A lone tryptophan sits on a helix of the target, the EH domain of the uncharacterized calcium-binding protein C800.10c from Schizosaccharomyces pombe. The binder is a nanobody directed at the surface around it.

Target sequence: DLTSFCQLFSNVDKAHKGYVSGSEAYSFFLASKLPEDVLAQIWDLSDTNSNGKLNIGEFCISLYLIKLKLSGKELPKVLPSSMLSSVAPL

Starting nanobody: ELQLVESGGGLVQAGGSLTVSCAASGFTVAFFRMGWSRQAPGKERELVAYIKGGGNTYYEDTVKGRFTISRDNAKNTLYLQMNSLKPEDTAMYYCARGGIGGDGHYYWGQGTQVTVSG

Co-folded model of the target and the binder:
Amino acid sequence: DLTSFCQLFSNVDKAHKGYVSGSEAYSFFLASKLPEDVLAQIWDLSDTNSNGKLNIGEFCISLYLIKLKLSGKELPKVLPSSMLSSVAPL
Amino acid sequence: ELQLVESGGGLVQAGGSLTVSCAASGFTVAFFRMGWSRQAPGKERELVAYIKGGGNTYYEDTVKGRFTISRDNAKNTLYLQMNSLKPEDTAMYYCARGGIGGDGHYYWGQGTQVTVSG
Repeated sequence: DLTSFCQLFSNVDKAHKGYVSGSEAYSFFLASKLPEDVLAQIWDLSDTNSNGKLNIGEFCISLYLIKLKLSGKELPKVLPSSMLSSVAPL
Repeated sequence: ELQLVESGGGLVQAGGSLTVSCAASGFTVAFFRMGWSRQAPGKERELVAYIKGGGNTYYEDTVKGRFTISRDNAKNTLYLQMNSLKPEDTAMYYCARGGIGGDGHYYWGQGTQVTVSG
């Protein structure tokens, strides 16, 4: 749900920079209780601009991937094109 | 146990070529951002290149066009092909696996020395 994702993003990006930093993402990711190796994979998949930060679309990808892993499913090797397209406008 | 073992370093003439390798164990290189960093004497370690699990690559400006990062997923091994080497490329080269948060959270190997003589 986009509204829920925007709210959560704003809660992490308190300074309203338009992105979450690596240190902000680190704390947020660890709260999921997933292993750090898994979280590193999620980070790499989510940081589609390869700039060391997560904008709102990339943050939404990370939430989806965290949920996917918490439900016991495998992470994709590469993000599906449809997922990339859905977050590109953000 | 996560382990990164670099090899293939050595002495090479300026203008020459060299390939360094990184054998990985304890994880699958295909799933992670893998990279090479280097540290020259008296200088800070600097990122040279990386490759993401999906194949996207990054090169630091001073090596772009001369260095090529690649991997062999069947051998679980990362490579850095270095062409047109310059004395300023002299450094200890470290294989790295990226962690959470990008640039500051790498796991490093022991390094392999590359020395470029004029």

Every structure and binding outcome here comes from computational prediction, not measurement. Numbering is sequential along each chain, with no antibody scheme. Each step mutates the template, the best binder so far, in or beside its binding loops, CDR1 to CDR3.

Is the binder weaker or stronger with F31D and G98M? In CDR1, F31 rests against target Q41 and K77; in CDR3, G98 grazes target A40. Stronger, the prediction says, and both mutations enter the template. D31 forms a salt bridge with K77, while M98 still only grazes A40. Binder R33, G53 and I100 gain contacts with target D47, D44 and W43, respectively. Charge pairing plausibly helps, but this step cannot separate the mutations.

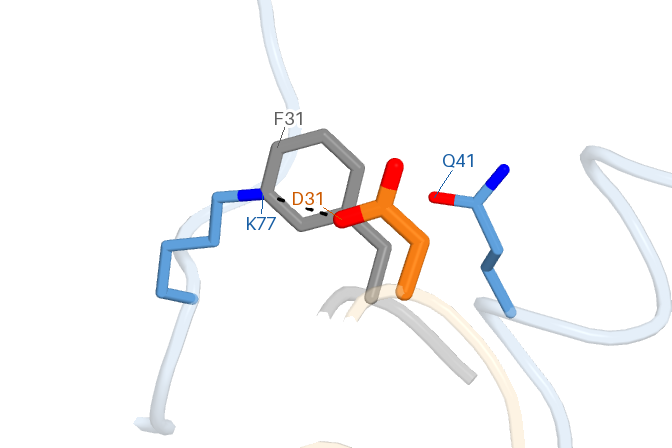
F31D beside target Q41 and K77, with the old side chain gray, the new one orange and target residues blue. The close-ups each come from a single predicted structure, whose polar contacts are dashed; only those that persist from model to model count as bonds in the text.

Do A30G and Y58N give the target a stronger partner? A30 in CDR1 has no steady contact, and Y58 in CDR2 brushes target S50. No, an equivalent one is predicted, so the template stays. G30 gains a backbone hydrogen bond to target K77 and N58 loses touch with S50; these changes may be minor or may cancel.

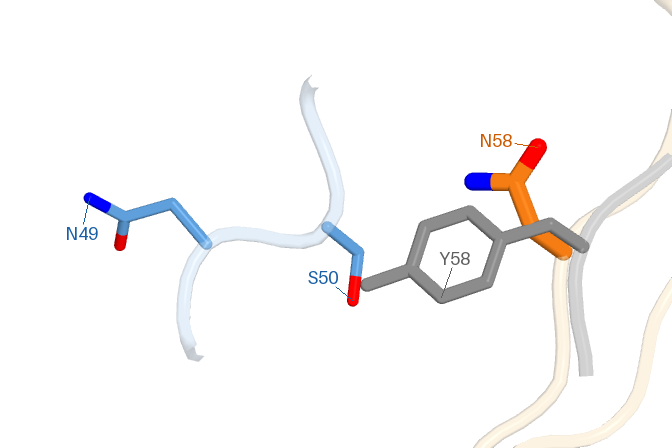
Y58N near target N49 and S50.

True or false: F32L, replacing a CDR1 ring that lies against target D37, A40 and Q41, loosens binding? True, predicted binding is far weaker, and F32 stays. L32 merely brushes target D44, and binder R33 loses its bridge to target D47. Leucine probably cannot cover the helix as the broad ring does.

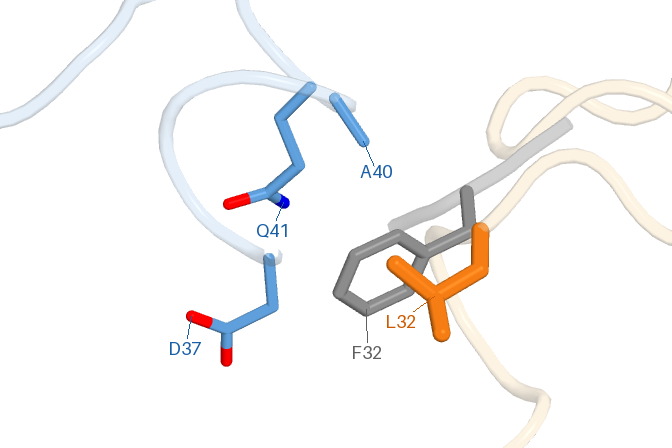
F32L beside target D37, A40 and Q41.

Does binding go down with R33D and Y58K? R33 in CDR1 forms salt bridges with target D44 and D47, while Y58 brushes target S50. Yes, it falls sharply in the prediction, leaving no reliable pose, and both mutations are dropped. Repulsion between aspartates is a likely cause, though Y58K may contribute.

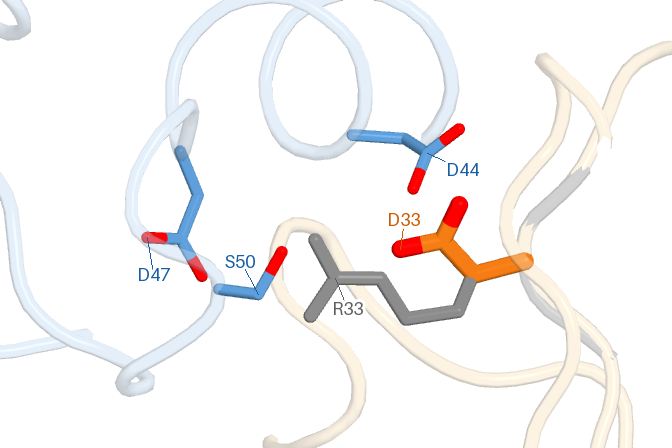
R33D laid onto the template's pose, with target D44, D47 and S50.

How does affinity respond to G101L, at a CDR3 glycine that lightly touches target G22 and W43? Predicted affinity decreases greatly, so G101 remains. The variant has no dependable placement, perhaps because leucine crowds the surface or restricts the loop's backbone.

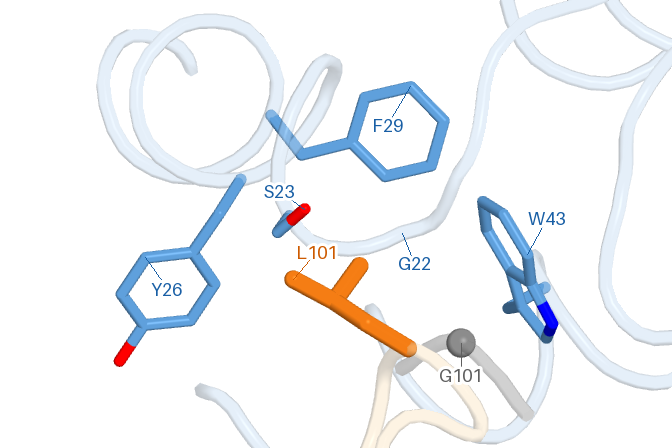
G101L among target G22, S23, Y26, F29 and W43.

Weaker or stronger: the binder with G54A and R97E? G54 in CDR2 skims target D44 and V78, and R97 in CDR3 skims target D37. Much weaker, as modelled, and the pair is set aside. No convincing pose emerges. Glutamate might be repelled by D37, but this step alone cannot assign blame.

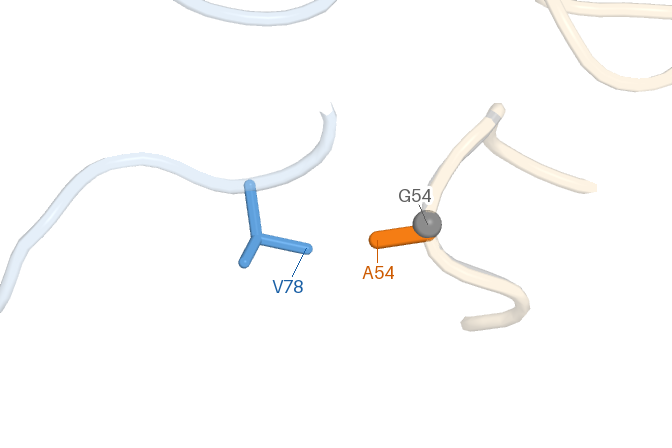
G54A laid onto the template's pose, near target V78.

Would I100R make a stronger partner, given that this CDR3 isoleucine nestles among target Y26, F29, L39 and W43? No, a far weaker one is predicted, and I100 stays. The pose becomes uncertain, probably because this hydrophobic pocket cannot compensate for burying a charge.

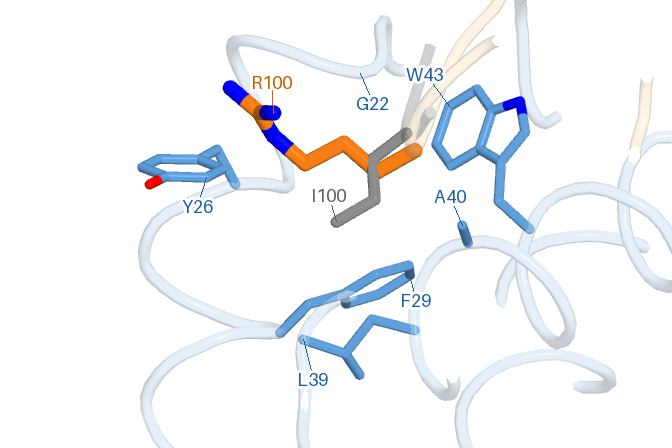
I100R among target Y26, F29, L39 and W43.

True or false: Y58I, at the tyrosine brushing target S50, makes the binder hold less tightly? False; computed binding is roughly equal, and the template is unchanged. I58 settles against S50, while binder R33 loses its bridges to target D44 and D47, possibly offsetting the closer fit.

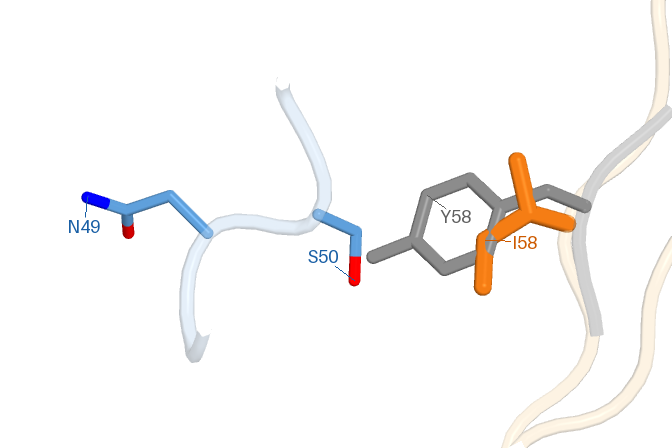
Y58I near target N49 and S50.

Does binding drop when D31A removes the carboxylate paired with target K77? Yes, predicted binding drops steeply, and D31 stays. The alanine variant cannot be placed with confidence, suggesting that the salt bridge helps anchor CDR1.

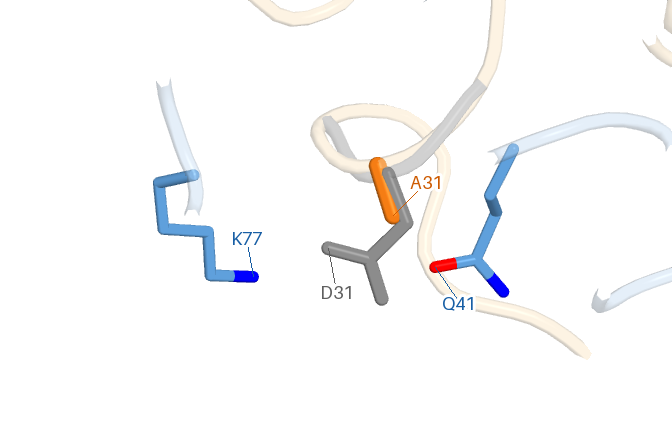
D31A laid onto the template's pose, with target Q41 and K77.

What happens to affinity when D31F swaps that same partner of target K77 for the original phenylalanine? Expected affinity decreases greatly, so the template holds. No trustworthy pose is found. Since M98 is still present, the aspartate appears central to the first step's gain, and bulk seems no substitute for its charge.

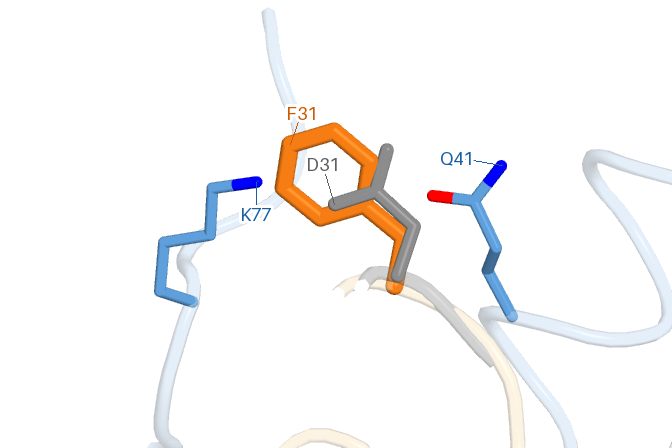
D31F laid onto the template's pose, with target Q41 and K77.

Is the binder weaker or stronger with G54A alone, at the glycine skimming target D44 and V78? Stronger, by prediction, and A54 joins the template. It only grazes target K77 and V78, so contacts explain little; alanine may steady the loop. This points to R97E as the damaging half of the earlier pair.

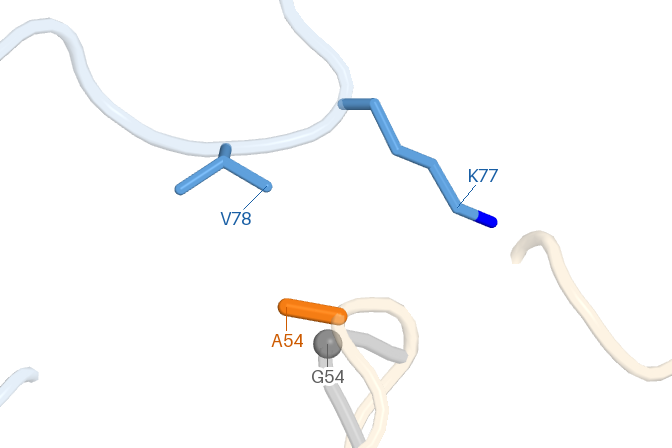
G54A near target K77 and V78.

Does the target get a stronger partner from F32R, which replaces the ring lying on its D37, A40 and Q41? No, a much weaker one in the model, and F32 is retained. The variant has no reliable pose. With leucine also faring badly, a flat aromatic face seems to matter here.

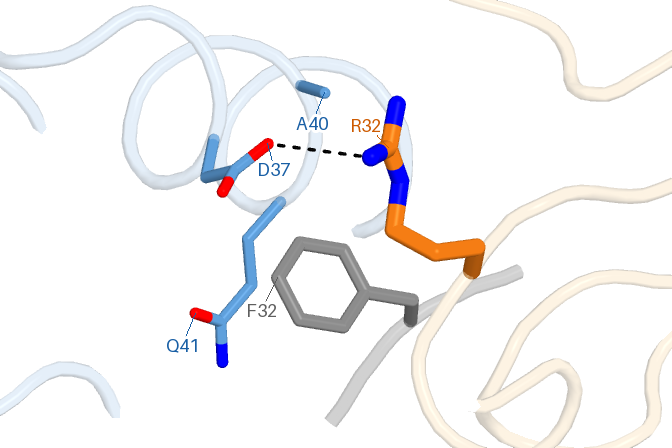
F32R beside target D37, A40 and Q41.

True or false: G53I with A54D weakens binding? G53 in CDR2 makes a backbone hydrogen bond to target D44, and A54 grazes target K77 and V78. False; predicted binding is about level, and neither is adopted. I53 keeps the bond and leans on target Q41, D44 and K77, while D54 grazes the same residues as alanine. Binder D31 gains a hydrogen bond to Q41, and binder K52 a bridge to D44. The extra contacts bring no evident benefit.

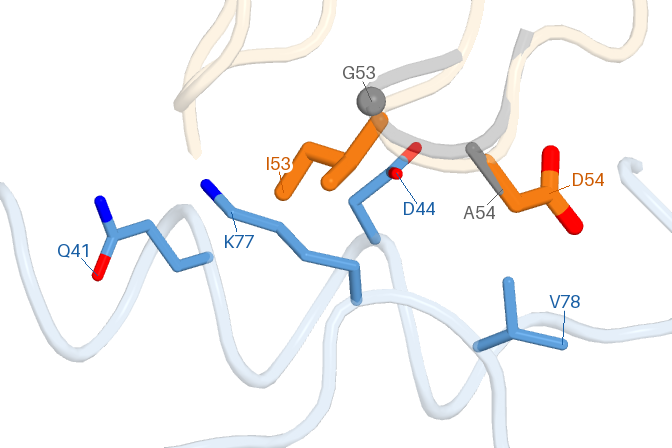
G53I and A54D with target Q41, D44, K77 and V78.

Does binding go down after K52L? This CDR2 lysine lies against target D44 and hydrogen-bonds to the target backbone at D44 and D47. Yes, computed binding falls a long way, so K52 stays. No clear pose remains, plausibly because leucine's side chain cannot donate hydrogen bonds.

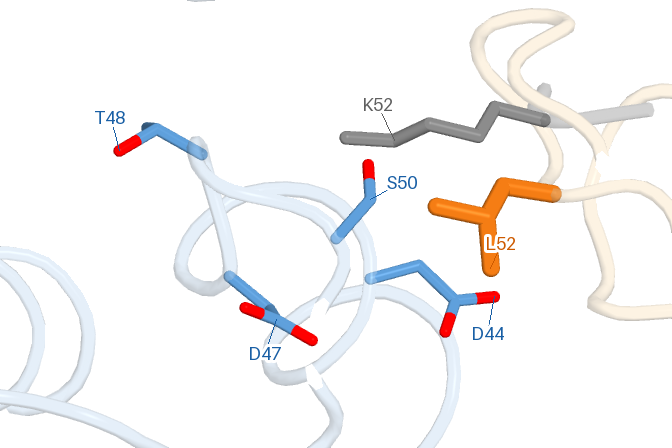
K52L near target D44, D47, T48 and S50.

What does Y58I do to affinity now that the template carries A54, and Y58 both presses on and hydrogen-bonds to target S50? Predicted affinity increases, and I58 enters the template. It sits against S50, and binder R33 again loses both salt bridges. The contacts do not explain the gain, but a mutation's value can evidently depend on its background.

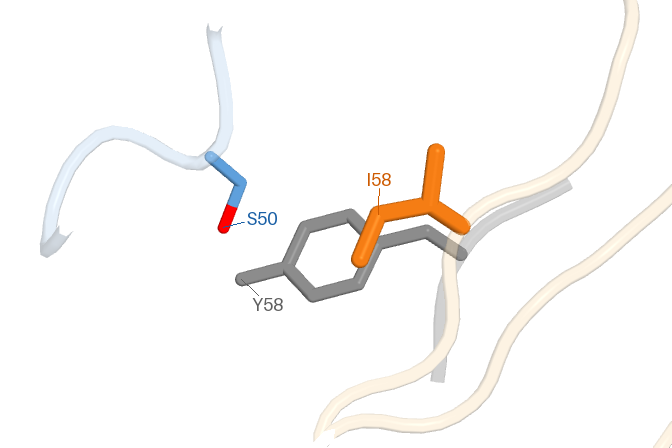
Y58I beside target S50.

Weaker or stronger: the binder with G53I alone, at the glycine whose backbone bonds to target D44? Far weaker, as predicted, and G53 stays. The variant cannot be placed reliably. Isoleucine is tolerated alongside binder D54 and Y58, so room for it may depend on the surrounding loop.

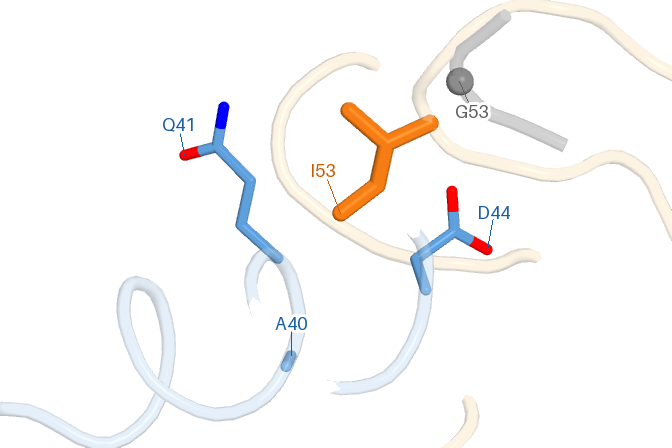
G53I near target A40, Q41 and D44.

Does A54N, at the alanine grazing target K77 and V78, yield a stronger partner? No, a weaker one is expected, and A54 remains. N54 makes no lasting contact; its polar amide may suit the spot beside V78 less well than a methyl group.

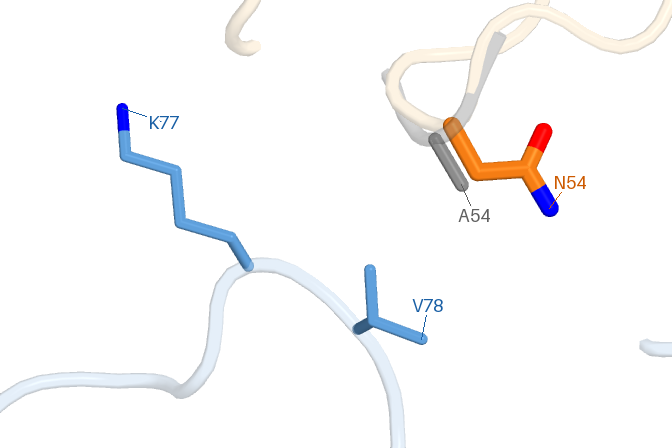
A54N near target K77 and V78.

True or false: I100V, shortening the side chain held by target Y26, F29, L39, A40 and W43, loosens binding? False; modelled binding is about equal, and the template keeps I100. Valine retains all these contacts except A40, apparently filling enough of the pocket.

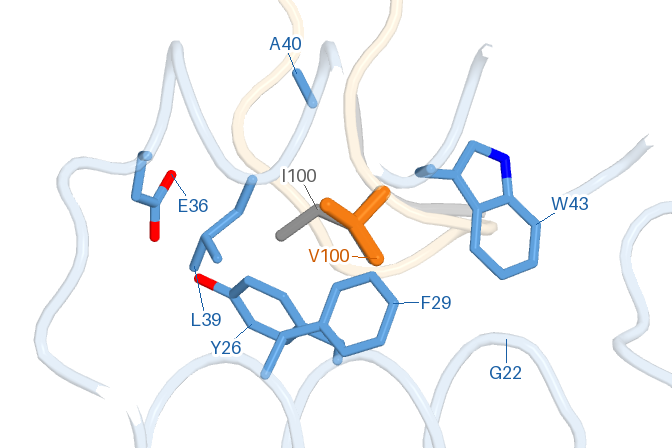
I100V among target Y26, F29, L39, A40 and W43.

The best design overall carries F31D, G54A, Y58I and G98M. It is predicted to bind far better than the start, with moderate confidence in the modelled interface.

Final sequence: ELQLVESGGGLVQAGGSLTVSCAASGFTVADFRMGWSRQAPGKERELVAYIKGAGNTIYEDTVKGRFTISRDNAKNTLYLQMNSLKPEDTAMYYCARMGIGGDGHYYWGQGTQVTVSG

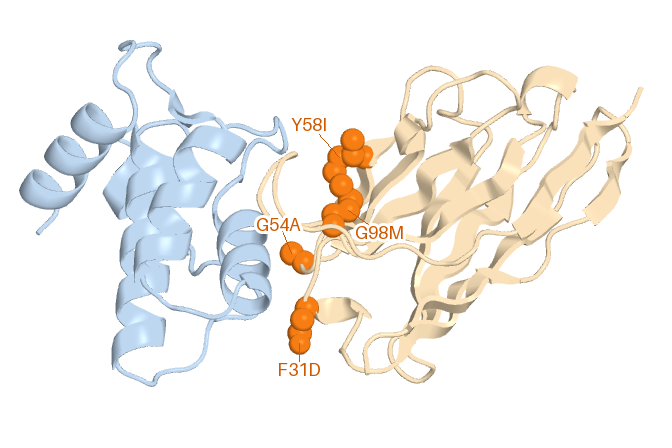
The final complex, with the target pale blue, the binder pale orange and side chains that differ from the start as orange spheres.

For this target, the predictions favor a branched hydrophobic side chain, isoleucine or valine, at binder position 100, in the pocket of target Y26, F29, L39 and W43. They also favor binder D31 opposite target K77, the ring of binder F32 across target D37, A40 and Q41, and binder K52 donating hydrogen bonds to the target backbone. Binder R33 against target D44 seems worth keeping, although it is never changed alone and its salt bridges appear dispensable.

Around these anchors, the predictions prefer glycine at binder positions 53 and 101, alanine at 54 and, with that alanine present, isoleucine at 58. M98 has no demonstrated role of its own. They disfavor a charge in the pocket, bulk at 101, asparagine at 54, and loss of the acid at 31, the ring at 32 or the amine at 52. Acids at binder positions 33 and 97, which face target aspartates, are probably best avoided too.